Trial-by-trial notes on an antibody Fv against a Bacillota resolvase protein

The target is a resolvase protein from Bacillota, possibly one domain of a longer protein.

Target sequence: MSSVKFGYMRVSTFDQNLDRQEQQLKEVGCEQIFYEKITGTKRDRPELNRMLEFLRPGDTVIVTDLTRLSCSTKDLLEITELIATKGAHLQSLKES

Starting antibody Fv, VH and VL, each numbered sequentially along its own chain: VH: QVQLQQSGPELVRPGASVKMSCKASGYKFTHYSIHWVKQRPGQALEWIGMINSLSGYETLNQKFRGKATLNVDKSSNTAYMQLSSLTSEDSAVYYCARLWGSQNYWGQGTTLTVSS VL: DIQMTQSPASLSASVGETVTITCRASENISDYFTWYQQKQGKSPQLLVYNADNLAEGVPSRFSGSGSGTQFSLKINSLQPEDFGGYFCQHENPYGVTFGGGTKLEVK

Modelled complex:
């Protein structure tokens, strides 16, 4: 069973640097990238949830920086704990 | 022990609706989606859809849009599927399941018979 | 949409024989591939996950192989309890597709 690198991006309708973020994730070897659309006050993150559930032991979640997962310290800790529960790893290109 | 316990058999008339349940135990319910699968007698399995048990976000096979509706109740660790506008083509065994890699568990099935 | 083409649909064999069942995916699915056994009147039972990993408690006479678009389940030295139904499955984060199934019958 091969370990997979999954990229995660949050994108707004006003974000003009999408290609750069995607390029960074592809360059580090992400085989699949999940794109979350930011919609006003909505807190629903179906793409994050799909990615987290799909993780297998040894997989790695890669983001360009931790704020792409969450700006809340509590939420970020919960996401990190869930990733660890799945036997997977989290890597941030900025904070690494 | 992971268990998915489904509700009992249903006998209904054409045009009615039915709601069946899948009660989960032995794991953290909100960590895994519940899938629903149809199997008519002697036929292949057919994926209906899945529901994220934390958020309630539904993903359906396009064939079942307008036919199936999925819900969860986190307080009772229970997933529900409602089938509407029933016809004889809906007569089948319906399974709920957790389906990813080695994390693969199936309910015992709910038999639905649609008879005039 | 990904299609899973399973063959053969039906297979007759004797106890002690070795058989192989195949599934083809319509596009590259890597190793996101599962084999089930299903006895009549029962829910599916996991045999192989991630294309080639045997599930807990599955006898070593079963083996899965393949990656990409071609996948096989091999059963060495068939036992009486091995007769029944077999199904393949592909999964990704957005859904699940099953193969059409294979009925393995005693000759």
């Amino acid at each position: 069973m091969s370990s997979v690198k999954f990229g995660y991006m949050r994108v707004s309708t006003f974000d003009q640097n999408l290609d750069r973020q995607e390029q960074q994730l592809k360059e580090v070897g992400c085989e699949q990238i999940f794109y979350e659309k930011i919609t006003g006050t909505k807190r629903d993150r179906p793409e994050l949830n799909r990615m987290l559930e799909f993780l297998r032991p040894g997989d790695t979640v890669i983001v360009t920086d931790l704020t792409r997962l969450s700006c809340s310290t509590k939420d970020l800790l919960e996401i990190t704990e869930l990733i660890a529960t799945k036997g997977a790893h989290l890597q941030s290109l900025k904070e690494s | 022990q992971v268990q998915l316990q489904q509700s009992g058999p249903e006998l209904v008339r054409p045009g009615a609706s039915v709601k069946m349940s899948c009660k989960a135990s032995g794991y953290k319910f909100t960590h895994y989606s519940i899938h629903w699968v149809k199997q008519r007698p002697g036929q292949a399995l057919e994926w209906i859809g899945m529901i994220n048990s934390l958020s309630g976000y539904e993903t359906l096979n396009q064939k079942f849009r307008g036919k199936a509706t999925l819900n969860v109740d986190k307080s009772s660790n229970t997933a529900y599927m409602q089938l509407s506008s029933l016809t004889s083509e809906d007569s089948a065994v319906y399974y709920c399941a957790r389906l990813w890699g080695s994390q693969n568990y199936w309910g015992q099935g709910t038999t639905l018979t649609v008879s005039s | 949409d990904i299609q899973m083409t399973q063959s053969p649909a039906s297979l007759s064999a004797s106890v002690g024989e070795t058989v192989t069942i195949t599934c083809r995916a319509s596009e590259n699915i890597s190793d996101y591939f599962t084999w089930y056994q299903q006895k009549q009147g029962k829910s599916p039972q996991l045999l192989v996950y991630n294309a080639d990993n045997l599930a807990e408690g599955v006898p070593s006479r079963f083996s899965g192989s393949g990656s990409g678009t071609q996948f096989s389940l091999k059963i060495n030295s068939l036992q009486p309890e091995d007769f029944g139904g077999y199904f393949c499955q592909h999964e990704n984060p957005y859904g699940v597709t099953f193969g059409g199934g294979t009925k393995l019958e005693v000759k």

Everything below about structure or binding was computed, and nothing was measured at the bench.

1. Trial 1 made three swaps in CDR-H2 of the starting design: VH Asn52Met, VH Leu54Phe and VH Tyr57Phe. Asn52 had only slight contact with the target's Asn49 and Glu53, Leu54 had no lasting contact, and Tyr57 lay against Pro46. On this prediction, the three together would make binding stronger, so all were carried forward as the current lead. Met52 now sat firmly against Asn49 and Glu53, Phe54 reached Glu78 and Leu82, and Phe57 touched Asn49 and Arg50 as well as Pro46. The likely reason is more nonpolar surface buried against the target's helices, though the trial can't say which swap mattered most.

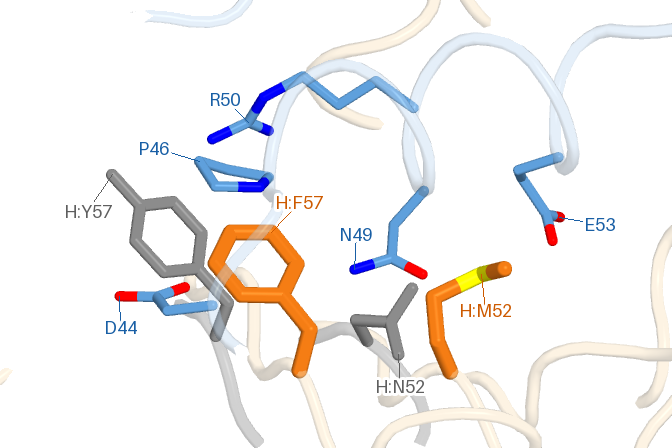
VH Asn52Met and VH Tyr57Phe near target Pro46, Asn49, Arg50 and Glu53, with old side chains in gray, new ones in orange and the target's residues in blue. Only one of the repeated predictions is pictured each time, with dashes for its possible hydrogen bonds; the text counts only contacts that most of the models share.

2. Trial 2 paired VH Tyr32Phe in CDR-H1 with VH Phe54Tyr in CDR-H2. Tyr32 rested on the target's Thr85 and Lys86, while Phe54 rested on Glu78 and Leu82. The sequence containing both swaps was predicted to bind the target more tightly, and it became the current lead. Phe32 kept the same two neighbors. Tyr54 stayed against Glu78 and gained a hydrogen bond to Asp75, and VH Thr30 picked up one to Glu78. A plausible reason is that tyrosine's hydroxyl suits this acidic, polar patch while its ring still provides contact.

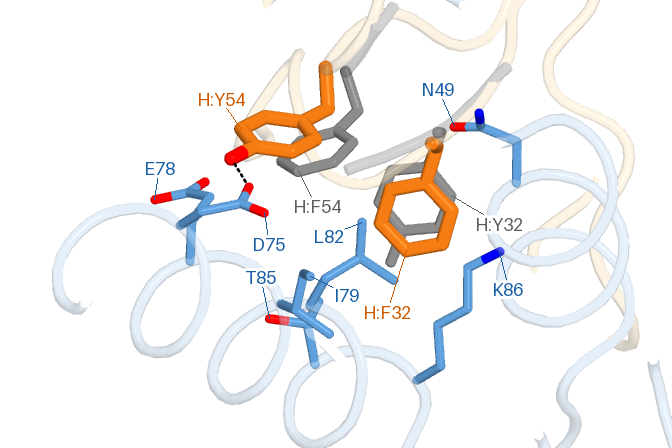
VH Tyr32Phe and VH Phe54Tyr near target Asp75, Glu78, Leu82, Thr85 and Lys86.

3. Trial 3 swapped one residue in each VH loop: Ser33Asn, Phe57Gln and Trp100Leu. Ser33 hydrogen-bonded to the target's Glu53. Phe57 lay against Pro46, Asn49 and Arg50. Trp100, in CDR-H3, hydrogen-bonded to the backbone of Leu55 and covered Arg56, Pro57 and Lys86. Tried together, binding to the target drops a long way, per model, and the current lead stood. Asn33 still bonded to Glu53, but Gln57 kept only Pro46 and Leu100 touched only Glu53. Leucine has no ring and can't hydrogen-bond through its side chain, so losing Trp100 may explain part of the fall. The three effects can't be separated.

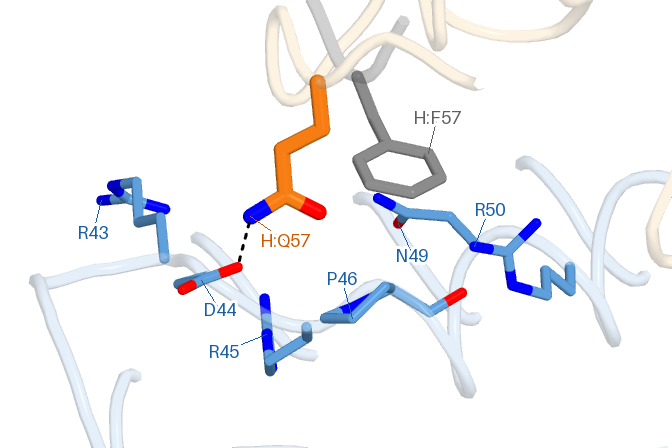
VH Phe57Gln near target Pro46, Asn49 and Arg50.

4. Trial 4 combined VH Lys28His, VH Phe57Leu and VL Pro93Ala. Lys28, in CDR-H1, formed a salt bridge with the target's Glu81. Phe57 lay against Pro46, Asn49 and Arg50, and Pro93, in CDR-L3, against Phe34, Arg50 and Phe54. The trio vs. the current lead: weaker, by prediction, and none was kept. His28 had no lasting contact, Leu57 lost Arg50, and Ala93 held all three of proline's neighbors. Histidine is mostly uncharged at neutral pH, so the lost salt bridge is a reasonable suspect, but not a proven one.

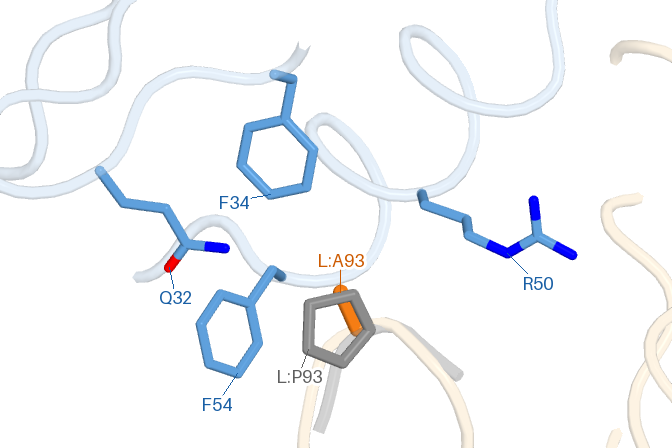
VL Pro93Ala near target Phe34, Arg50 and Phe54.

5. Trial 5 paired VH Ser55Gly in CDR-H2 with VL Glu91Lys in CDR-L3. Ser55 hydrogen-bonded to the target's Asn49, and Glu91 just grazed Phe54. On this prediction, the pair would make binding stronger, and both swaps joined the current lead. Gly55 gave up the hydrogen bond and kept only slight contact with Asn49. Lys91 formed a salt bridge with Glu53, and VH Tyr54 now touched Leu82 too. The gain probably owes something to placing a positive charge, instead of a negative one, near an acidic target residue. What Gly55 contributed is unknown.

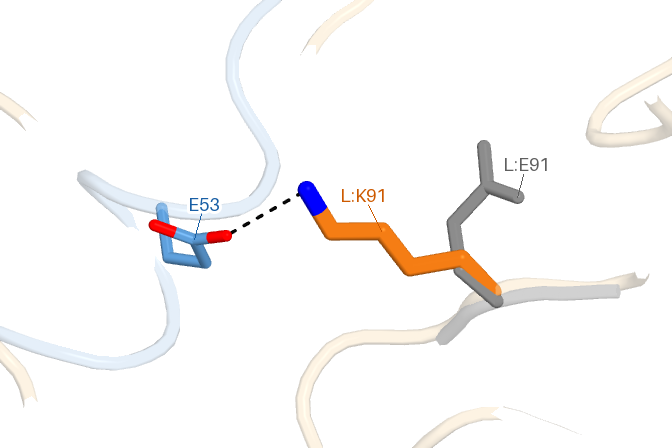
VL Glu91Lys near target Glu53.

6. Trial 6 combined VH Tyr54Glu, VL Tyr32Phe and VL Pro93Gln. In the current lead, Tyr54 hydrogen-bonded to the target's Arg45 and Asp75 and lay against Glu78 and Leu82. VL Tyr32, in CDR-L1, covered Phe54 and Arg56, and Pro93 covered Phe34, Arg50 and Phe54. The sequence containing all three was predicted to bind the target far more loosely, and the lead was unchanged. The model no longer placed the antibody reliably, so the new side chains' contacts can't be read. One possible factor is repulsion between Glu54 and the acidic Asp75 and Glu78.

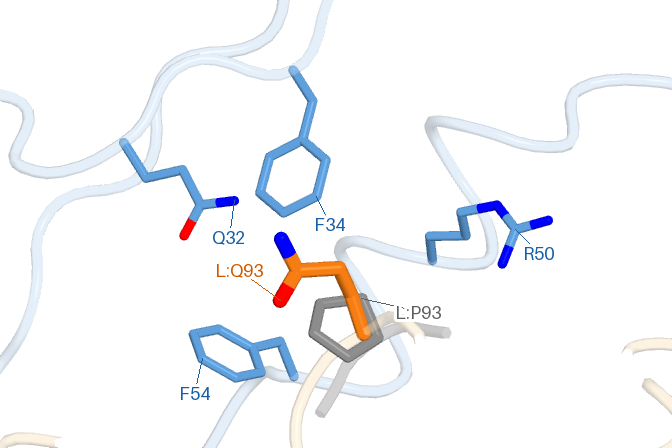
VL Pro93Gln near target Phe34, Arg50 and Phe54.

7. Trial 7 made three VH swaps: Phe32Asp, Tyr54Gln and Thr59Ser. Phe32 rested on the target's Thr85 and Lys86. Tyr54 had its hydrogen bonds to Arg45 and Asp75 and its contacts with Glu78 and Leu82, and Thr59 hydrogen-bonded to Arg50. Tried together, binding to the target holds about steady, per model, and the current lead stayed in place. Ser59 kept the bond to Arg50, as its hydroxyl would allow. Asp32 and Gln54 had no lasting contacts, so the contacts don't explain why so little was lost.

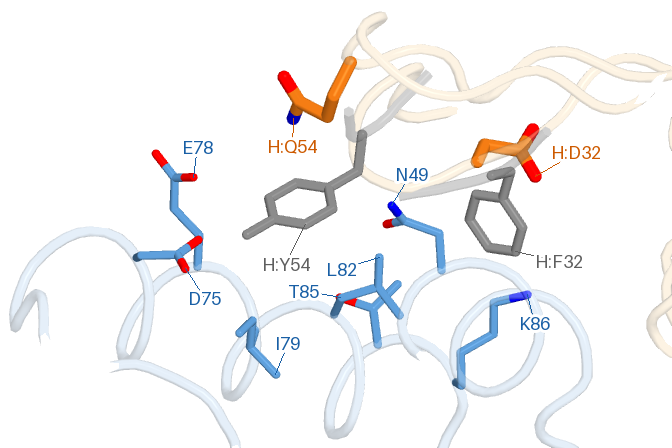
VH Phe32Asp and VH Tyr54Gln near target Asp75, Glu78, Leu82, Thr85 and Lys86.

8. Trial 8 paired VH Leu99Arg in CDR-H3 with VL Asn92Leu in CDR-L3. Both old residues were on the fringe, Leu99 just reaching the target's Glu53 and Asn92 just reaching Phe54. The pair vs. the current lead: much weaker, by prediction, and neither swap was kept. The model gave no trustworthy placement of the complex, so there are no new contacts to interpret. An arginine near a glutamate might have been expected to help, and the old contacts don't explain the size of the fall.

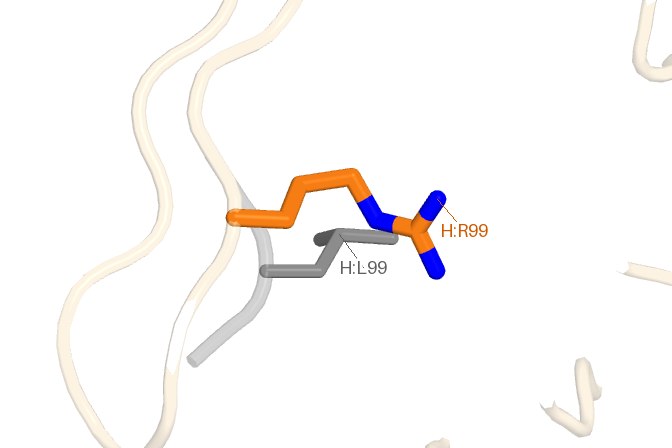
VH Leu99Arg, with no target residue close enough to be drawn.

9. Trial 9 paired VH Thr59Ser with VL Asn50Asp in CDR-L2. Thr59 hydrogen-bonded to the target's Arg50. VL Asn50 hydrogen-bonded to Arg56 and lay against it. On this prediction, the pair would make binding essentially no different, so the current lead was retained. Ser59 again kept its bond to Arg50, and Asp50 replaced the hydrogen bond to Arg56 with a salt bridge. Opposite charges account for the new contact, but it brought no predicted gain.

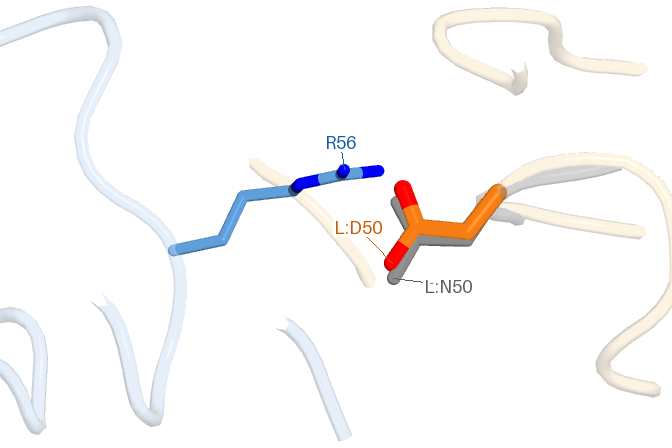
VL Asn50Asp near target Arg56.

10. Trial 10 combined VH Phe32Trp, VH Gly55Asp and VL Pro93Leu. Phe32 rested on the target's Thr85 and Lys86, Gly55 came only slightly near Asn49, and Pro93 lay against Phe34, Arg50 and Phe54. The sequence containing the three swaps was predicted to bind the target far more loosely, and the lead carried on as before. Trp32 and Leu93 kept their predecessors' neighbors, and Asp55 even gained a hydrogen bond to Asn49. VL Tyr94 lost its hydrogen bond to Glu47, but that alone hardly explains so large a drop.

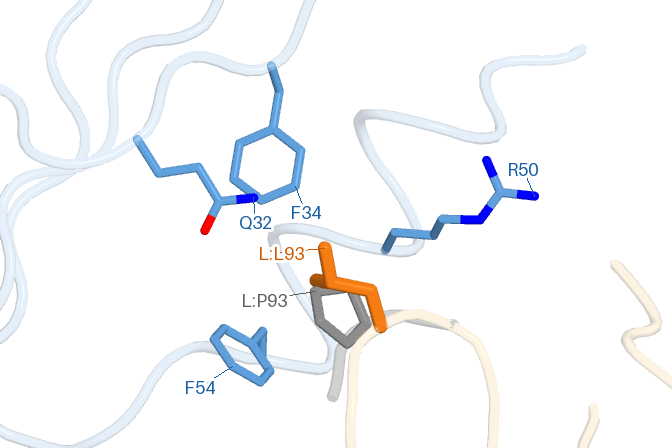
VL Pro93Leu near target Phe34, Arg50 and Phe54.

11. Trial 11 combined VH Thr30His, VL Asn50Tyr and VL Pro93Trp. Thr30 made slight contact with the target's Glu78 and Leu82. Asn50 hydrogen-bonded to Arg56 and lay against it, and Pro93 had its usual place against Phe34, Arg50 and Phe54. Tried together, binding to the target drops, per model, and the current lead was kept. His30 just reached Leu82, Tyr50 kept Arg56 without the hydrogen bond, and Trp93 lost Phe34. VL Tyr94 also lost its contacts with Glu47 and Arg50. Tryptophan's bulk may have disturbed this crowded area, though the other swaps could share the blame.

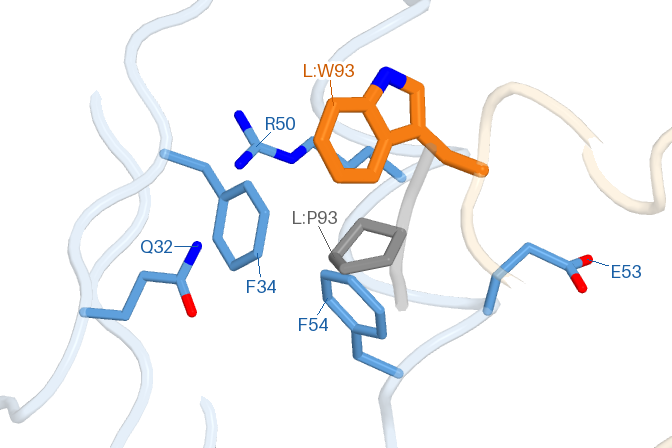
VL Pro93Trp near target Phe34, Arg50 and Phe54.

12. Trial 12 paired VH Met52Leu with VL Tyr32Leu. Met52 lay against the target's Asn49, and VL Tyr32 covered Phe54 and Arg56. The pair vs. the current lead: much weaker, by prediction, and neither was adopted. Leu52 kept Asn49, while VL Leu32 kept Phe54 but lost Arg56. VL Asn50 also came away from Arg56, and VL Tyr94 lost its hydrogen bond to Glu47. Leucine has no aromatic ring to lay over both Phe54 and Arg56, which probably contributed.

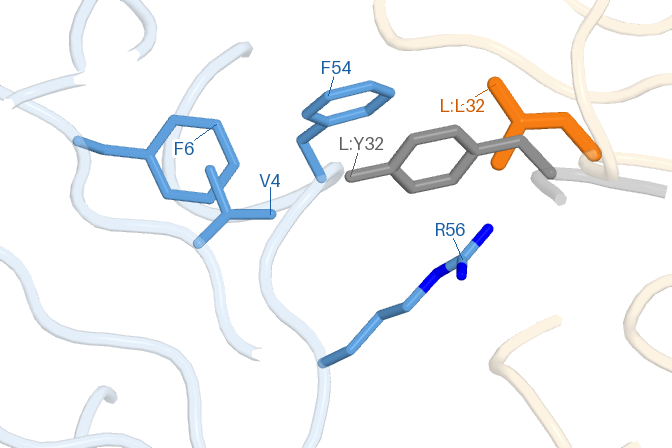
VL Tyr32Leu near target Phe54 and Arg56.

13. Trial 13 paired VH Tyr54Glu with VL Tyr94Thr. Tyr54 had its hydrogen bonds to the target's Arg45 and Asp75 and its contacts with Glu78 and Leu82. Tyr94 hydrogen-bonded to Glu47 and lay against Arg50. On this prediction, the pair would make binding weaker, and the current lead held. Glu54 only grazed Asn49, and Thr94 touched nothing lastingly. Threonine is smaller than tyrosine and has no ring, so lost reach is a likely part of the story.

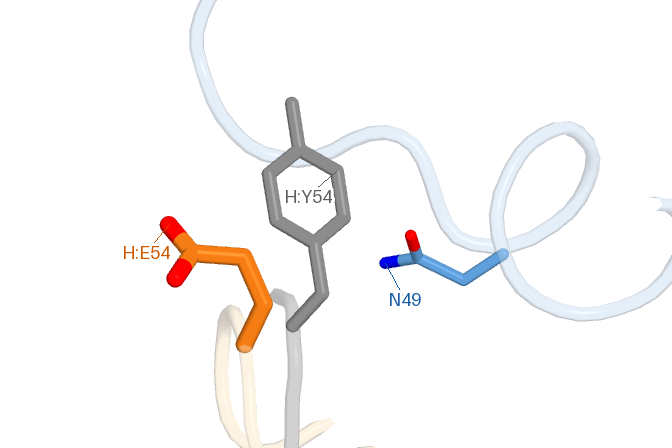
VH Tyr54Glu near target Asn49, with the old binder laid onto the new pose.

14. Trial 14 paired VH Tyr54Glu with VL Tyr94Asp, so the old contacts were those of the previous trial: Tyr54 on the target's Arg45, Asp75, Glu78 and Leu82, and Tyr94 on Glu47 and Arg50. The sequence containing both was predicted to bind the target more loosely, and the lead didn't change. Asp94 formed a salt bridge with Arg50, but Glu54 found no lasting partner. The new salt bridge evidently didn't make up for the rest, perhaps because Glu54 put a negative charge near Asp75 and Glu78.

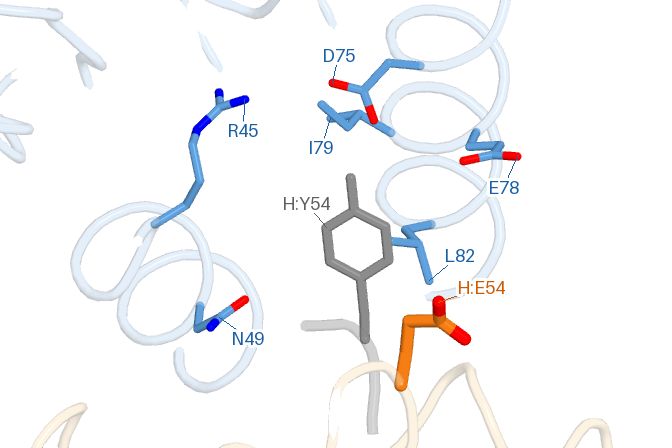
VH Tyr54Glu near target Arg45, Asp75, Glu78 and Leu82.

15. Trial 15 paired VH Phe32Tyr, which reverses an earlier swap, with VL Tyr32Val. VH Phe32 rested on the target's Thr85 and Lys86, and VL Tyr32 covered Phe54 and Arg56. Tried together, binding to the target drops sharply, per model, and neither was kept. VH Tyr32 held the same two neighbors, whereas VL Val32 kept Phe54 and lost Arg56. The smaller, ring-free valine is the likelier culprit, though the pair was never split.

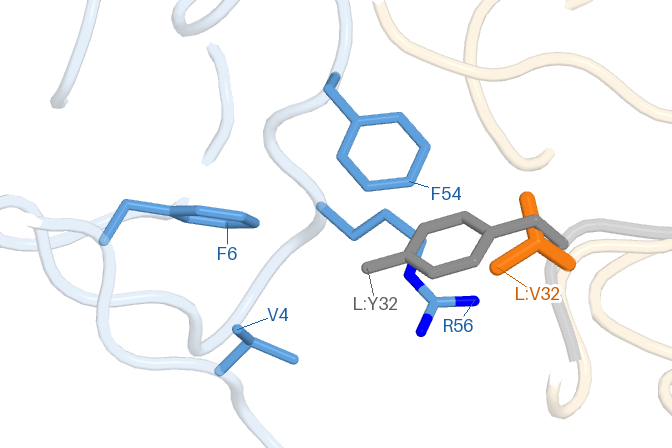
VL Tyr32Val near target Phe54 and Arg56.

16. Trial 16 combined VH Met52Ile, VH Leu99Thr and VL Pro93Lys. Met52 lay against the target's Asn49, Leu99 just reached Glu53, and Pro93 lay against Phe34, Arg50 and Phe54. The trio vs. the current lead: much weaker, by prediction, and the lead was left as it was. Ile52 and Lys93 kept the old neighbors, Thr99 had no lasting contact, and VL Tyr94 lost its hydrogen bond to Glu47. Lysine beside Arg50 sets two positive charges close together, which may have hurt.

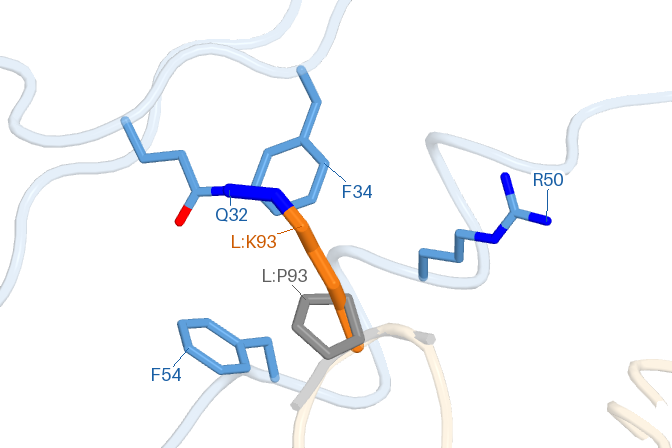
VL Pro93Lys near target Phe34, Arg50 and Phe54.

The best design overall was the one from trial 5, predicted to bind much more strongly than the start. It carries VH Tyr32Phe, Asn52Met, Leu54Tyr, Ser55Gly and Tyr57Phe, plus VL Glu91Lys.

Best design, VH and VL: VH: QVQLQQSGPELVRPGASVKMSCKASGYKFTHFSIHWVKQRPGQALEWIGMIMSYGGFETLNQKFRGKATLNVDKSSNTAYMQLSSLTSEDSAVYYCARLWGSQNYWGQGTTLTVSS VL: DIQMTQSPASLSASVGETVTITCRASENISDYFTWYQQKQGKSPQLLVYNADNLAEGVPSRFSGSGSGTQFSLKINSLQPEDFGGYFCQHKNPYGVTFGGGTKLEVK

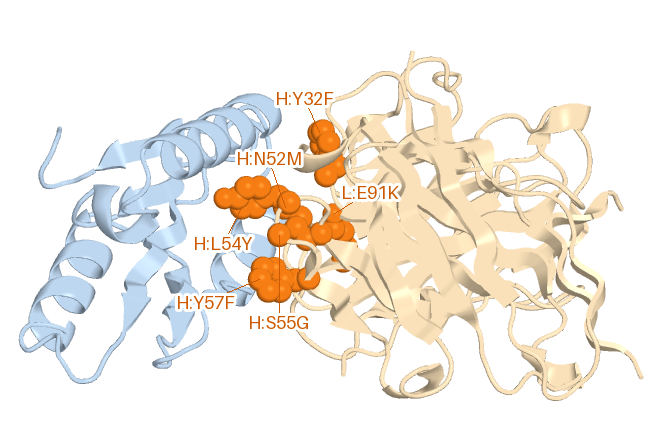
The whole final complex, with the target in pale blue, the binder in pale orange and the side chains that differ from the start as orange spheres.

What does this target want from a binder? The predictions favor aromatic side chains at VL 32, over the target's Phe54 and Arg56, and at VH 57, beside Pro46, Asn49 and Arg50. Every replacement tried there came out weaker, always alongside other swaps. VH Trp100 and VL Tyr94 look worth keeping on the same terms. VL Pro93 does too: five different replacements all sat in weaker designs, even when the contacts survived.

Charge should answer charge. The predictions favor a positive residue at VL 91 facing Glu53, and probably VH Lys28 facing Glu81. At VL 50, either asparagine or aspartate seems to suit Arg56. At VH 59, a small hydroxyl residue, threonine or serine, is enough to hold Arg50.

At VH 52, methionine was part of a predicted gain, while leucine and isoleucine appeared only in much weaker combinations. At VH 54, tyrosine is favored and neutral glutamine may be tolerated, but glutamate near Asp75 and Glu78 is best avoided. VH 32 is harder to read, since aspartate appeared in a design that held level while tryptophan and tyrosine appeared in much weaker ones. Keep phenylalanine there until those swaps are tested singly.